A phenylalanine on one strand of the target, a DUF4468 domain-containing protein from Chryseobacterium, meets three side chains from the helix of a 66-residue minibinder.

Target sequence: MKHLFSLLVFLTGIFMTTAQTKEETITWLKEKLKAYGQNAVRATNVTLKSIDECNIVVNYTSSSKDKMGKIQNIRFQEILPTNIDRIVRSDESFPGHFVYREEAVVTTLVEDGYFINKSRTSSLRLNEESVSIPEVEKAIKHLATFCRKK

Starting binder: SLDDVRVKLIGVESTEEDGITTTTFTFEDEDGVEHTQSKERDSADDFLANEQAIDAFFDIKNEVAQ

Predicted complex (target, then binder):
């Protein structure tokens, strides 16, 4: 019985490393991407709005003071295509940022979809203390194989 | 309030000198008037580009609100 229990724990770990369906990959990523933006100083209320095989959509609040000194909170939406080039590793500057081969990361206002910016890099970063960057990168790249958009 | 001020990004231009990247953001207000904001960063801090755009957006809204 001890060896059967140990084997079950081992198989659970192996399952995490095997090829997964699109839906299994999305389910796994929904949990892991809770670590995205949670270490941000200049963004609050970071939420994963949606994820499919082509896009990861994240909403967040950023703040500034107006001329009267009142805090203004604006909701932003970041669209992260799944065709990432890499996620910056822990031994580099600004680890956990998603990097693309072209300017593919779009930021808009949540309220009306108004365009704010386009970038080669994600605005927020994955909290490397909470998740494995290599595993998240591999899962996102796997998810992207199901996307038929270019 | 800033919530009532509408501007849209119509241009982004960057230059680099001595390891410093200066990005100039051009916004158009509802009257078609163009406004600019420039932000400087260490060129190695490429990952701050969107944060600078958001800062420029707020700064322009502050300017237009007057």
């Amino acid at each position: 019985m001890k060896h059967l229990f140990s084997l079950l724990v081992f198989l659970t770990g192996i399952f995490m490393t095997t090829a997964q369906t699109k839906e299994e990959t999305i389910t796994w990523l929904k949990e892991k991407l809770k670590a995205y933006g949670q270490n941000a100083v200049r963004a609050t209320n970071v939420t994963l709005k949606s994820i499919d095989e082509c896009n990861i959509v994240v909403n967040y609040t950023s703040s500034s003071k107006d001329k009267m000194g009142k805090i203004q909170n604006i909701r932003f939406q970041e669209i992260l295509p799944t065709n990432i080039d890499r996620i910056v590793r822990s031994d580099e500057s600004f680890p956990g940022h998603f990097v693309y081969r072209e300017e593919a990361v779009v930021t808009t206002l949540v309220e009306d979809g108004y365009f704010i910016n386009k970038s080669r890099t994600s605005s927020l970063r994955l909290n490397e203390e909470s998740v494995s960057i290599p595993e998240v990168e591999k899962a996102i790249k796997h998810l992207a194989t199901f996307c038929r958009k270019k | 309030s800033l919530d009532d001020v509408r501007v849209k990004l119509i241009g982004v231009e960057s230059t680099e000198e001595d390891g410093i990247t200066t990005t100039t953001f051009t916004f158009e207000d509802e009257d078609g008037v163009e406004h600019t904001q420039s932000k400087e960063r260490d060129s190695a801090d490429d990952f701050l580009a969107n944060e600078q755009a958001i800062d420029a957006f707020f700064d322009i809204k502050n300017e237009v609100a007057q």

That residue, target Phe76, touches binder Ile54, Phe57 and Phe58. All structures here are modeled, and every binding outcome is a prediction drawn from them, not a measurement. Each variant mutates the template, the best binder so far.

## Positions 2 and 6

Q: What do the loop mutations Leu2Lys and Arg6Leu do?

A: Predicted affinity holds about level, so the template stays. Lys2 loses leucine's packing against target Asp66 and Gln72, while Leu6 trades salt bridges with target Glu111 and Asp112 for contact with Tyr114. A new hydrogen bond from binder Asn62 to target Gln72 may help compensate.

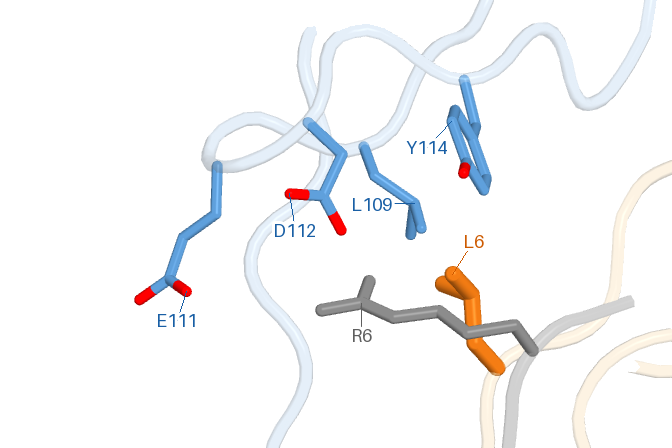
Arg6Leu, with the old side chain gray, the new one orange, and target Glu111, Asp112 and Tyr114 blue. These views use one predicted model apiece and draw its polar contacts as dashes; the text follows the consensus of the predictions, so the two can differ.

## Positions 51 and 54

Q: How does the helix take Glu51Leu with Ile54Thr?

A: Predicted affinity falls sharply, and the variant cannot be placed reliably. Leucine cannot keep Glu51's salt bridge to target Arg42, and threonine offers target Tyr60 and Phe76 less nonpolar surface. Either loss could be responsible.

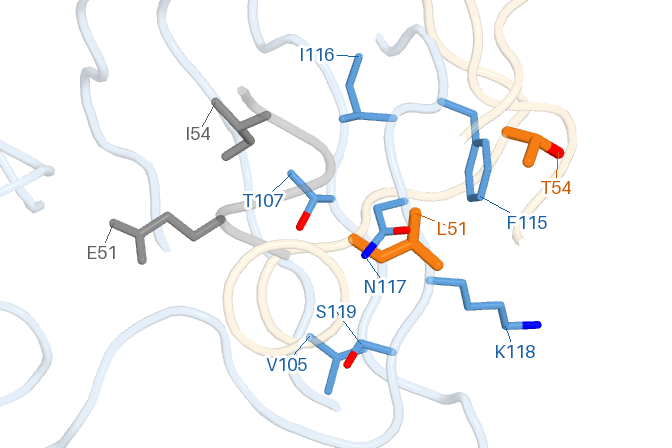
Ile54Thr and Glu51Leu overlaid on the template's pose, with target Thr107, Ile116 and Asn117.

## Positions 12 and 46

Q: What follows from Val12Ala and Asp46Glu?

A: Predicted affinity rises, and this variant becomes the template. Ala12 gives up a faint contact with target Asn117, and Glu46 only grazes target Thr121. Binder Leu9 gains a backbone hydrogen bond with target Phe115, so the benefit may be indirect.

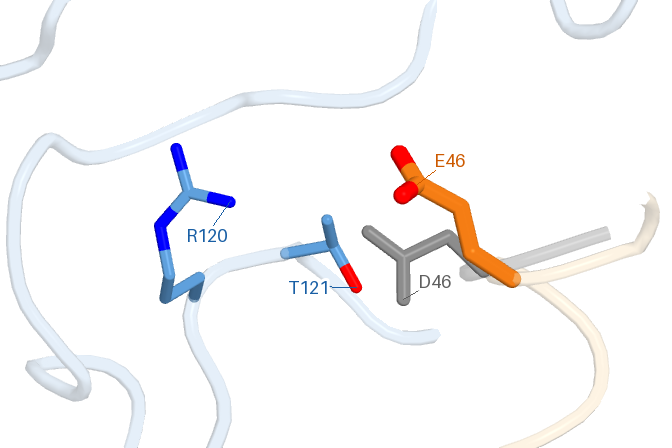
Asp46Glu with target Arg120 and Thr121.

## Positions 7, 46 and 57

Q: What about Val7Gln, Glu46Asp and Phe57His together?

A: Predicted affinity falls steeply, with no dependable pose. Val7 and Glu46 have only marginal contacts, whereas Phe57 lies against target Ile74, Phe76, Leu109 and Ile116. Polar histidine on that hydrophobic patch is the likeliest cause.

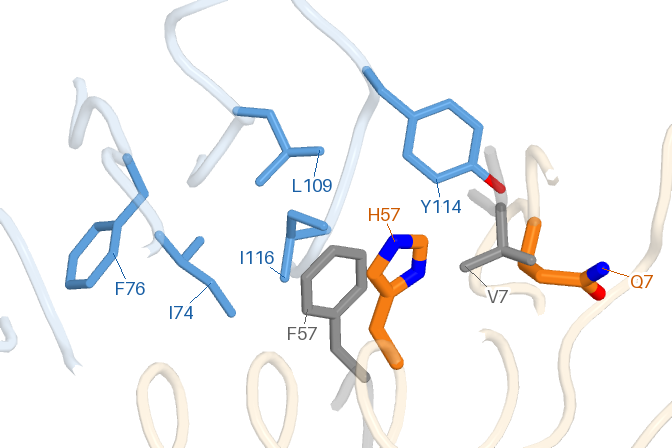
Phe57His and Val7Gln with target Ile74, Phe76, Leu109, Tyr114 and Ile116.

## Glutamines at 51 and 54

Q: How do Glu51Gln and Ile54Gln fare?

A: The pair lowers predicted affinity. Gln51 still touches target Arg42 but lacks the charge for a salt bridge. Gln54 stays against target Phe76 and adds hydrogen bonds to Tyr60 and Ser62, apparently too little to repay the lost charge and hydrophobicity.

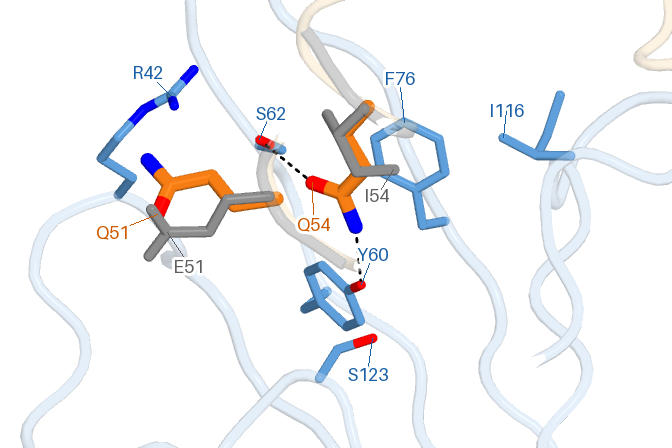
Ile54Gln and Glu51Gln with target Arg42, Tyr60, Ser62 and Phe76.

## Positions 8 and 47

Q: What happens with Lys8Gln and Phe47Tyr?

A: Predicted affinity rises, and both mutations are kept. Gln8 retains target Tyr114 and adds Phe115. Tyr47 keeps an aromatic ring against target Phe94 and His97 while losing Val88, Val99 and Thr121. Binder Glu46 also gains a salt bridge to target Arg120, which may contribute, though neither mutation can be credited alone.

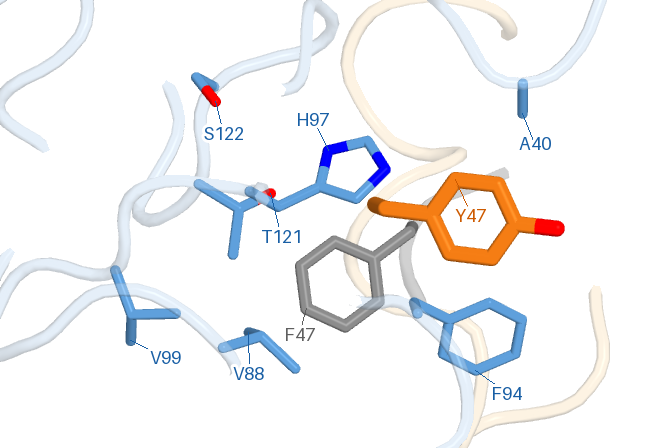
Phe47Tyr with target Val88, Phe94, His97 and Thr121.

## Positions 1, 54 and 55

Q: Where do Ser1Thr, Ile54Thr and Asp55Asn lead?

A: To a large fall in predicted affinity and an uncertain pose. Ser1 has no lasting contact, but Ile54 rests on target Tyr60 and Phe76, and Asp55 pairs with target Arg42. Shrinking the former and neutralizing the latter probably loosens the helix's hold.

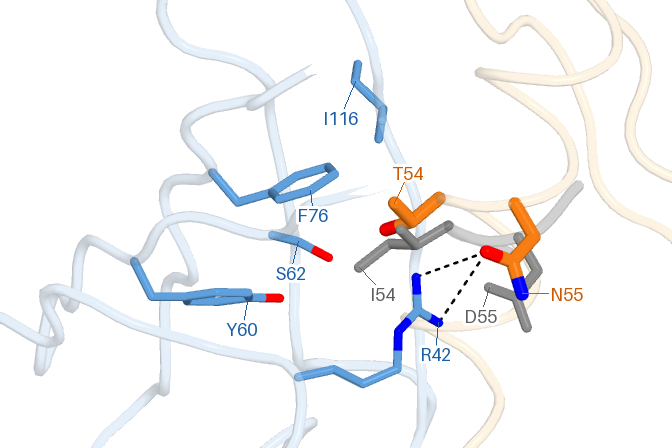
Ile54Thr and Asp55Asn with target Arg42, Tyr60 and Phe76.

## Positions 47 and 51

Q: What is the effect of Tyr47Trp plus Glu51Ala?

A: Predicted affinity drops far below the template's. Trp47 still meets target Phe94 and His97, but Ala51 loses both packing and charge pairing with target Arg42. That loss is the more visible explanation, although tryptophan's bulk may also matter.

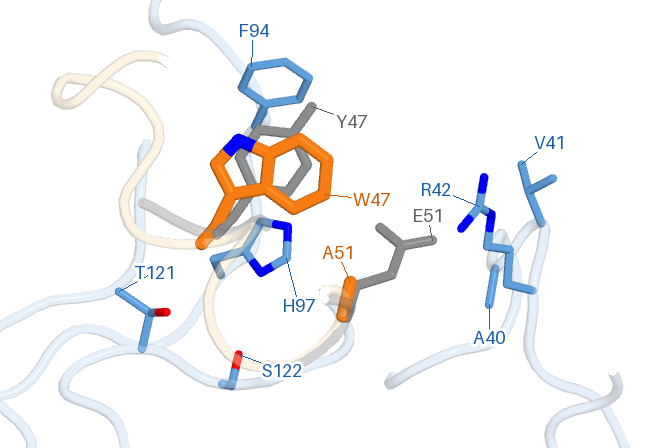
Tyr47Trp and Glu51Ala with target Arg42, Phe94 and His97.

## Positions 45, 46 and 57

Q: How does a variant with Asp45Met, Glu46Phe and Phe57Gln compare?

A: Its predicted affinity falls heavily, and no trustworthy pose emerges. In the template, Asp45 touches target Phe94, Glu46 pairs with target Arg120, and Phe57 covers the hydrophobic patch. Removing both the charge and that ring plausibly costs two anchors.

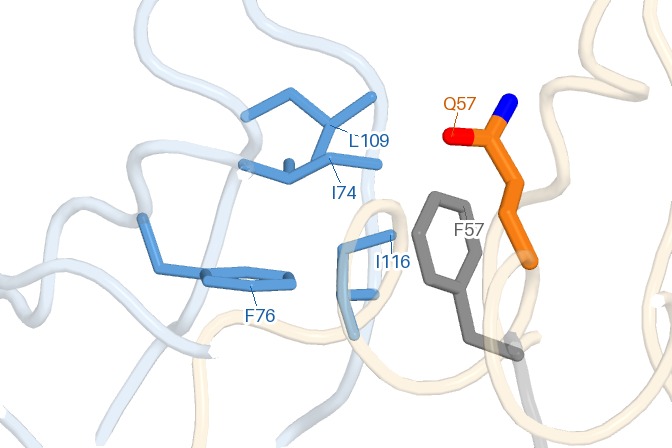
Phe57Gln overlaid on the template's pose, with target Ile74, Phe76, Leu109 and Ile116.

## Positions 10, 25 and 52

Q: What comes of Ile10Val, Phe25Tyr and Gln52Asn?

A: Predicted affinity rises, and all three join the template. Binder positions 10 and 52 make no stable target contact before or after, and either ring at 25 merely brushes target Asn117. The contacts do not explain this gain.

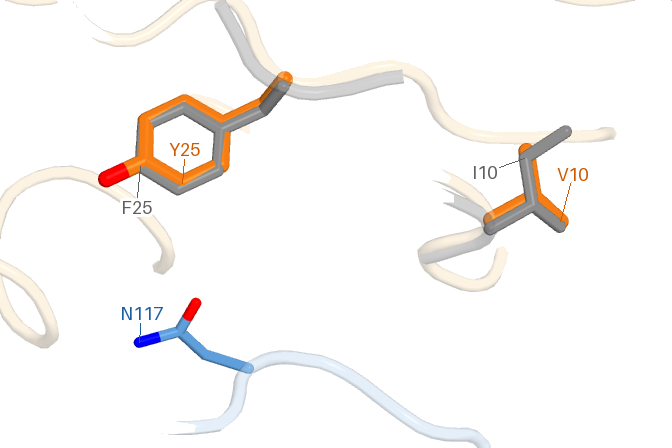
Phe25Tyr and Ile10Val with target Asn117.

## Positions 7, 30 and 58

Q: What do Val7Leu, Glu30Gln and Phe58Met change?

A: Predicted affinity falls. The two loop positions have faint contacts at most. Met58 keeps most of phenylalanine's partners, including target Ile74 and Phe76, but loses Ser64. Binder Asn50 and Ile54 also lose target Ser123 and Tyr60, respectively, suggesting that the helix sits less snugly.

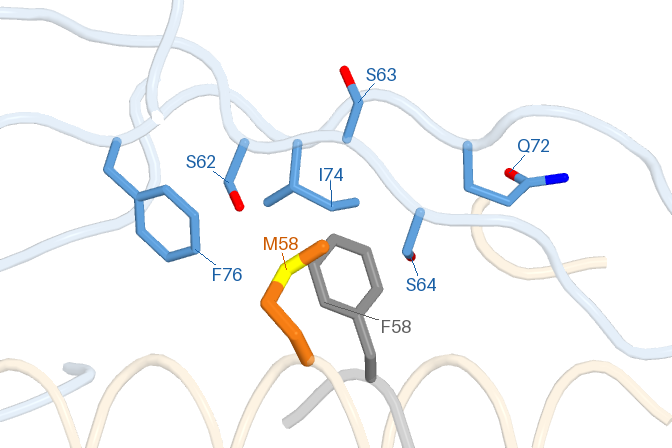
Phe58Met with target Ser64, Ile74 and Phe76.

## Positions 49 and 58

Q: And Ala49Met combined with Phe58His?

A: The fall in predicted affinity is large. Met49 only skims the target, as alanine does. His58 forms hydrogen bonds to target Ser62, Ser64 and Gln72 but leaves Ser63 and Phe76. Polar bonds seem a poor substitute for phenylalanine's packing.

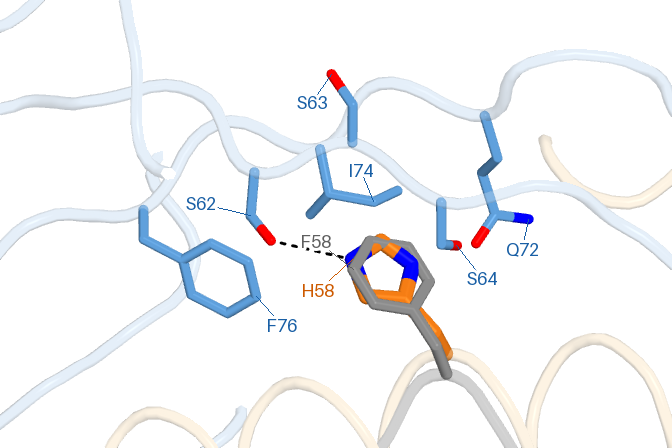
Phe58His with target Ser62, Ser64, Gln72 and Phe76.

## Positions 8, 47 and 58

Q: How do Gln8Phe, Tyr47Ala and Phe58Arg turn out?

A: They cut predicted affinity sharply. Phe8 adds a backbone hydrogen bond to target Tyr114, but binder Leu9 loses its own to target Phe115. Ala47 no longer reaches target Phe94, and Arg58 hydrogen-bonds to target Ser62 while leaving Phe76. Losing two rings from the helix probably outweighs the additions.

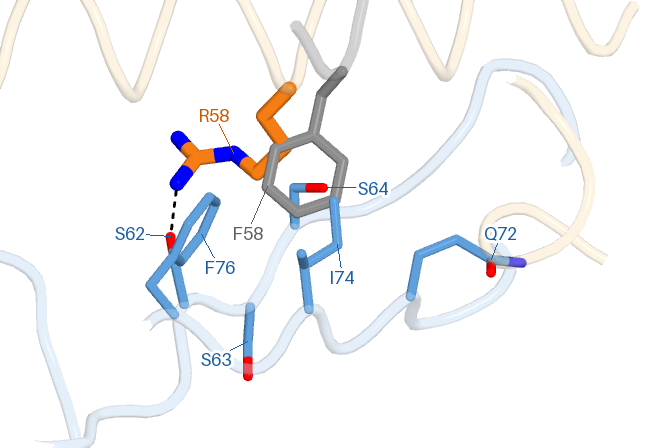
Phe58Arg with target Ser62, Ser64, Ile74 and Phe76.

## Positions 27 and 58

Q: What results from Phe27Leu and Phe58Tyr?

A: Predicted affinity falls a long way. Tyr58 keeps every packing partner and adds hydrogen bonds to the target backbone at Ser62 and Ile74, so its contacts do not explain the drop. Leu27 loses light contact with target Phe115 and Ile116. Burying a hydroxyl or disturbing the binder's fold could be the cost.

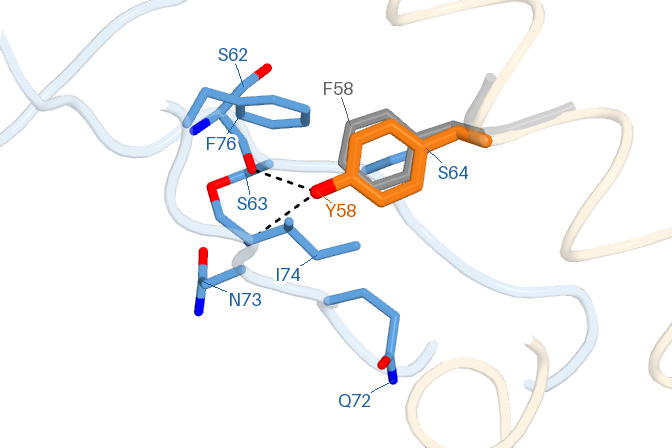
Phe58Tyr with target Ser62, Ile74 and Phe76.

## Positions 44 and 57

Q: What if Ala44Glu accompanies Phe57Asn?

A: Predicted affinity plunges, leaving no reliable pose. Ala44 scarcely meets target Phe94, so suspicion falls on small, polar Asn57, which is unlikely to cover the hydrophobic patch as phenylalanine does.

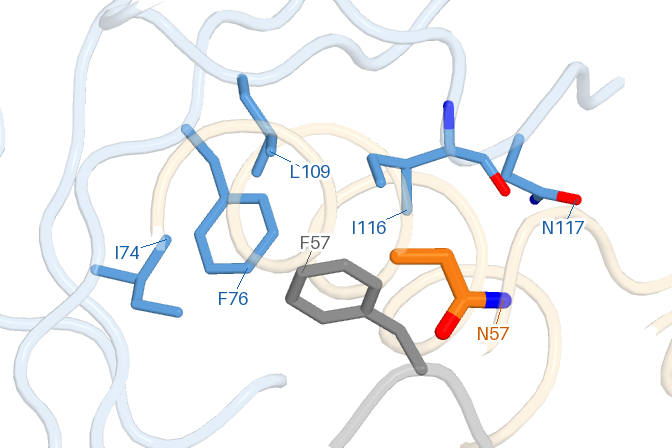
Phe57Asn overlaid on the template's pose, with target Ile74, Phe76, Leu109 and Ile116.

## Positions 3 and 9

Q: How does the binder respond to Asp3Phe and Leu9Ile?

A: Its predicted affinity falls. Phe3 exchanges a salt bridge with target Lys70 for packing against Ile74 and Glu111. Ile9 still touches target Phe115 but loses their backbone hydrogen bond and contact with Ile116, perhaps because isoleucine branches closer to the backbone.

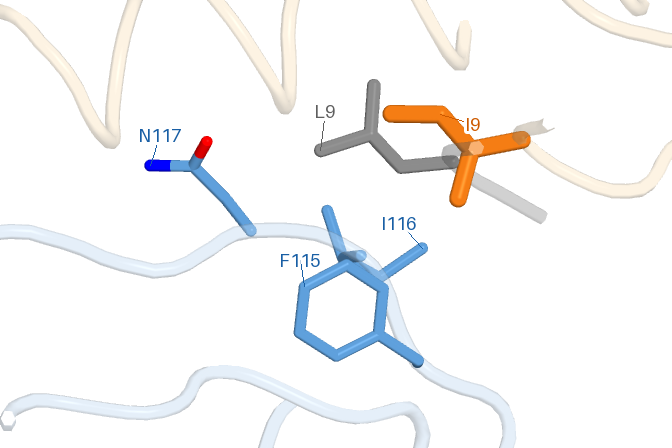
Leu9Ile with target Phe115, Ile116 and Asn117.

## Positions 3 and 27

Q: What does Asp3Tyr do alongside Phe27Leu?

A: Predicted affinity falls steeply. Tyr3 gives up the salt bridge to target Lys70, instead touching Ile74 and hydrogen-bonding to the backbone of Asn73. Binder Leu9 loses its backbone bond to target Phe115. Both variants containing Phe27Leu fare badly, hinting that Phe27 supports the binder's strands, though it is never mutated alone.

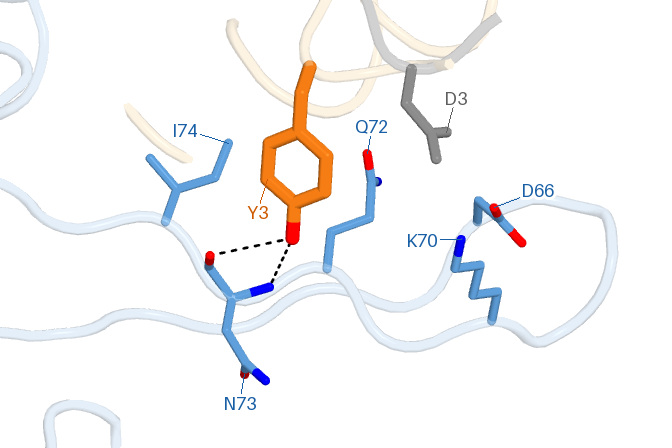
Asp3Tyr with target Lys70, Asn73 and Ile74.

## What this target wants

The best design combines Val12Ala, Asp46Glu, Lys8Gln, Phe47Tyr, Ile10Val, Phe25Tyr and Gln52Asn. Its predicted affinity is far above the starting binder's, and its interface is modeled with confidence.

Final binder: SLDDVRVQLVGAESTEEDGITTTTYTFEDEDGVEHTQSKERDSADEYLANENAIDAFFDIKNEVAQ

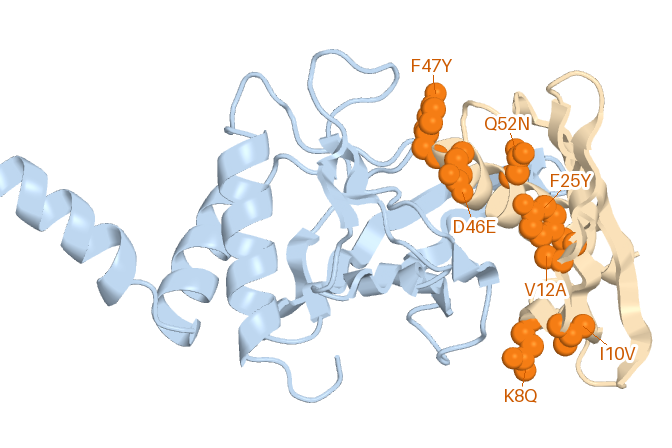
The final complex, with the target pale blue, the binder pale orange and side chains that differ from the start as orange spheres.

The predictions favor a hydrophobic helix face around target Phe76, with isoleucine at binder position 54 and phenylalanines at 57 and 58. They also favor binder Tyr47 against target Phe94 and His97, and Leu9 bonded backbone to backbone with target Phe115. Binder Asn50, never mutated, hydrogen-bonds to target Tyr60, Thr107, Asn117 and Ser123.

Acidic binder residues suit the target's surrounding positive charges: Glu51 and Asp55 pair with Arg42, Glu46 with Arg120, and Asp3 with Lys70.

Because every variant combines mutations, these individual preferences are inferences. Still, the predictions argue against polar replacements at binder positions 54, 57 and 58, even those that add hydrogen bonds, against neutralizing the partners of target Arg42, and against shrinking binder Phe27.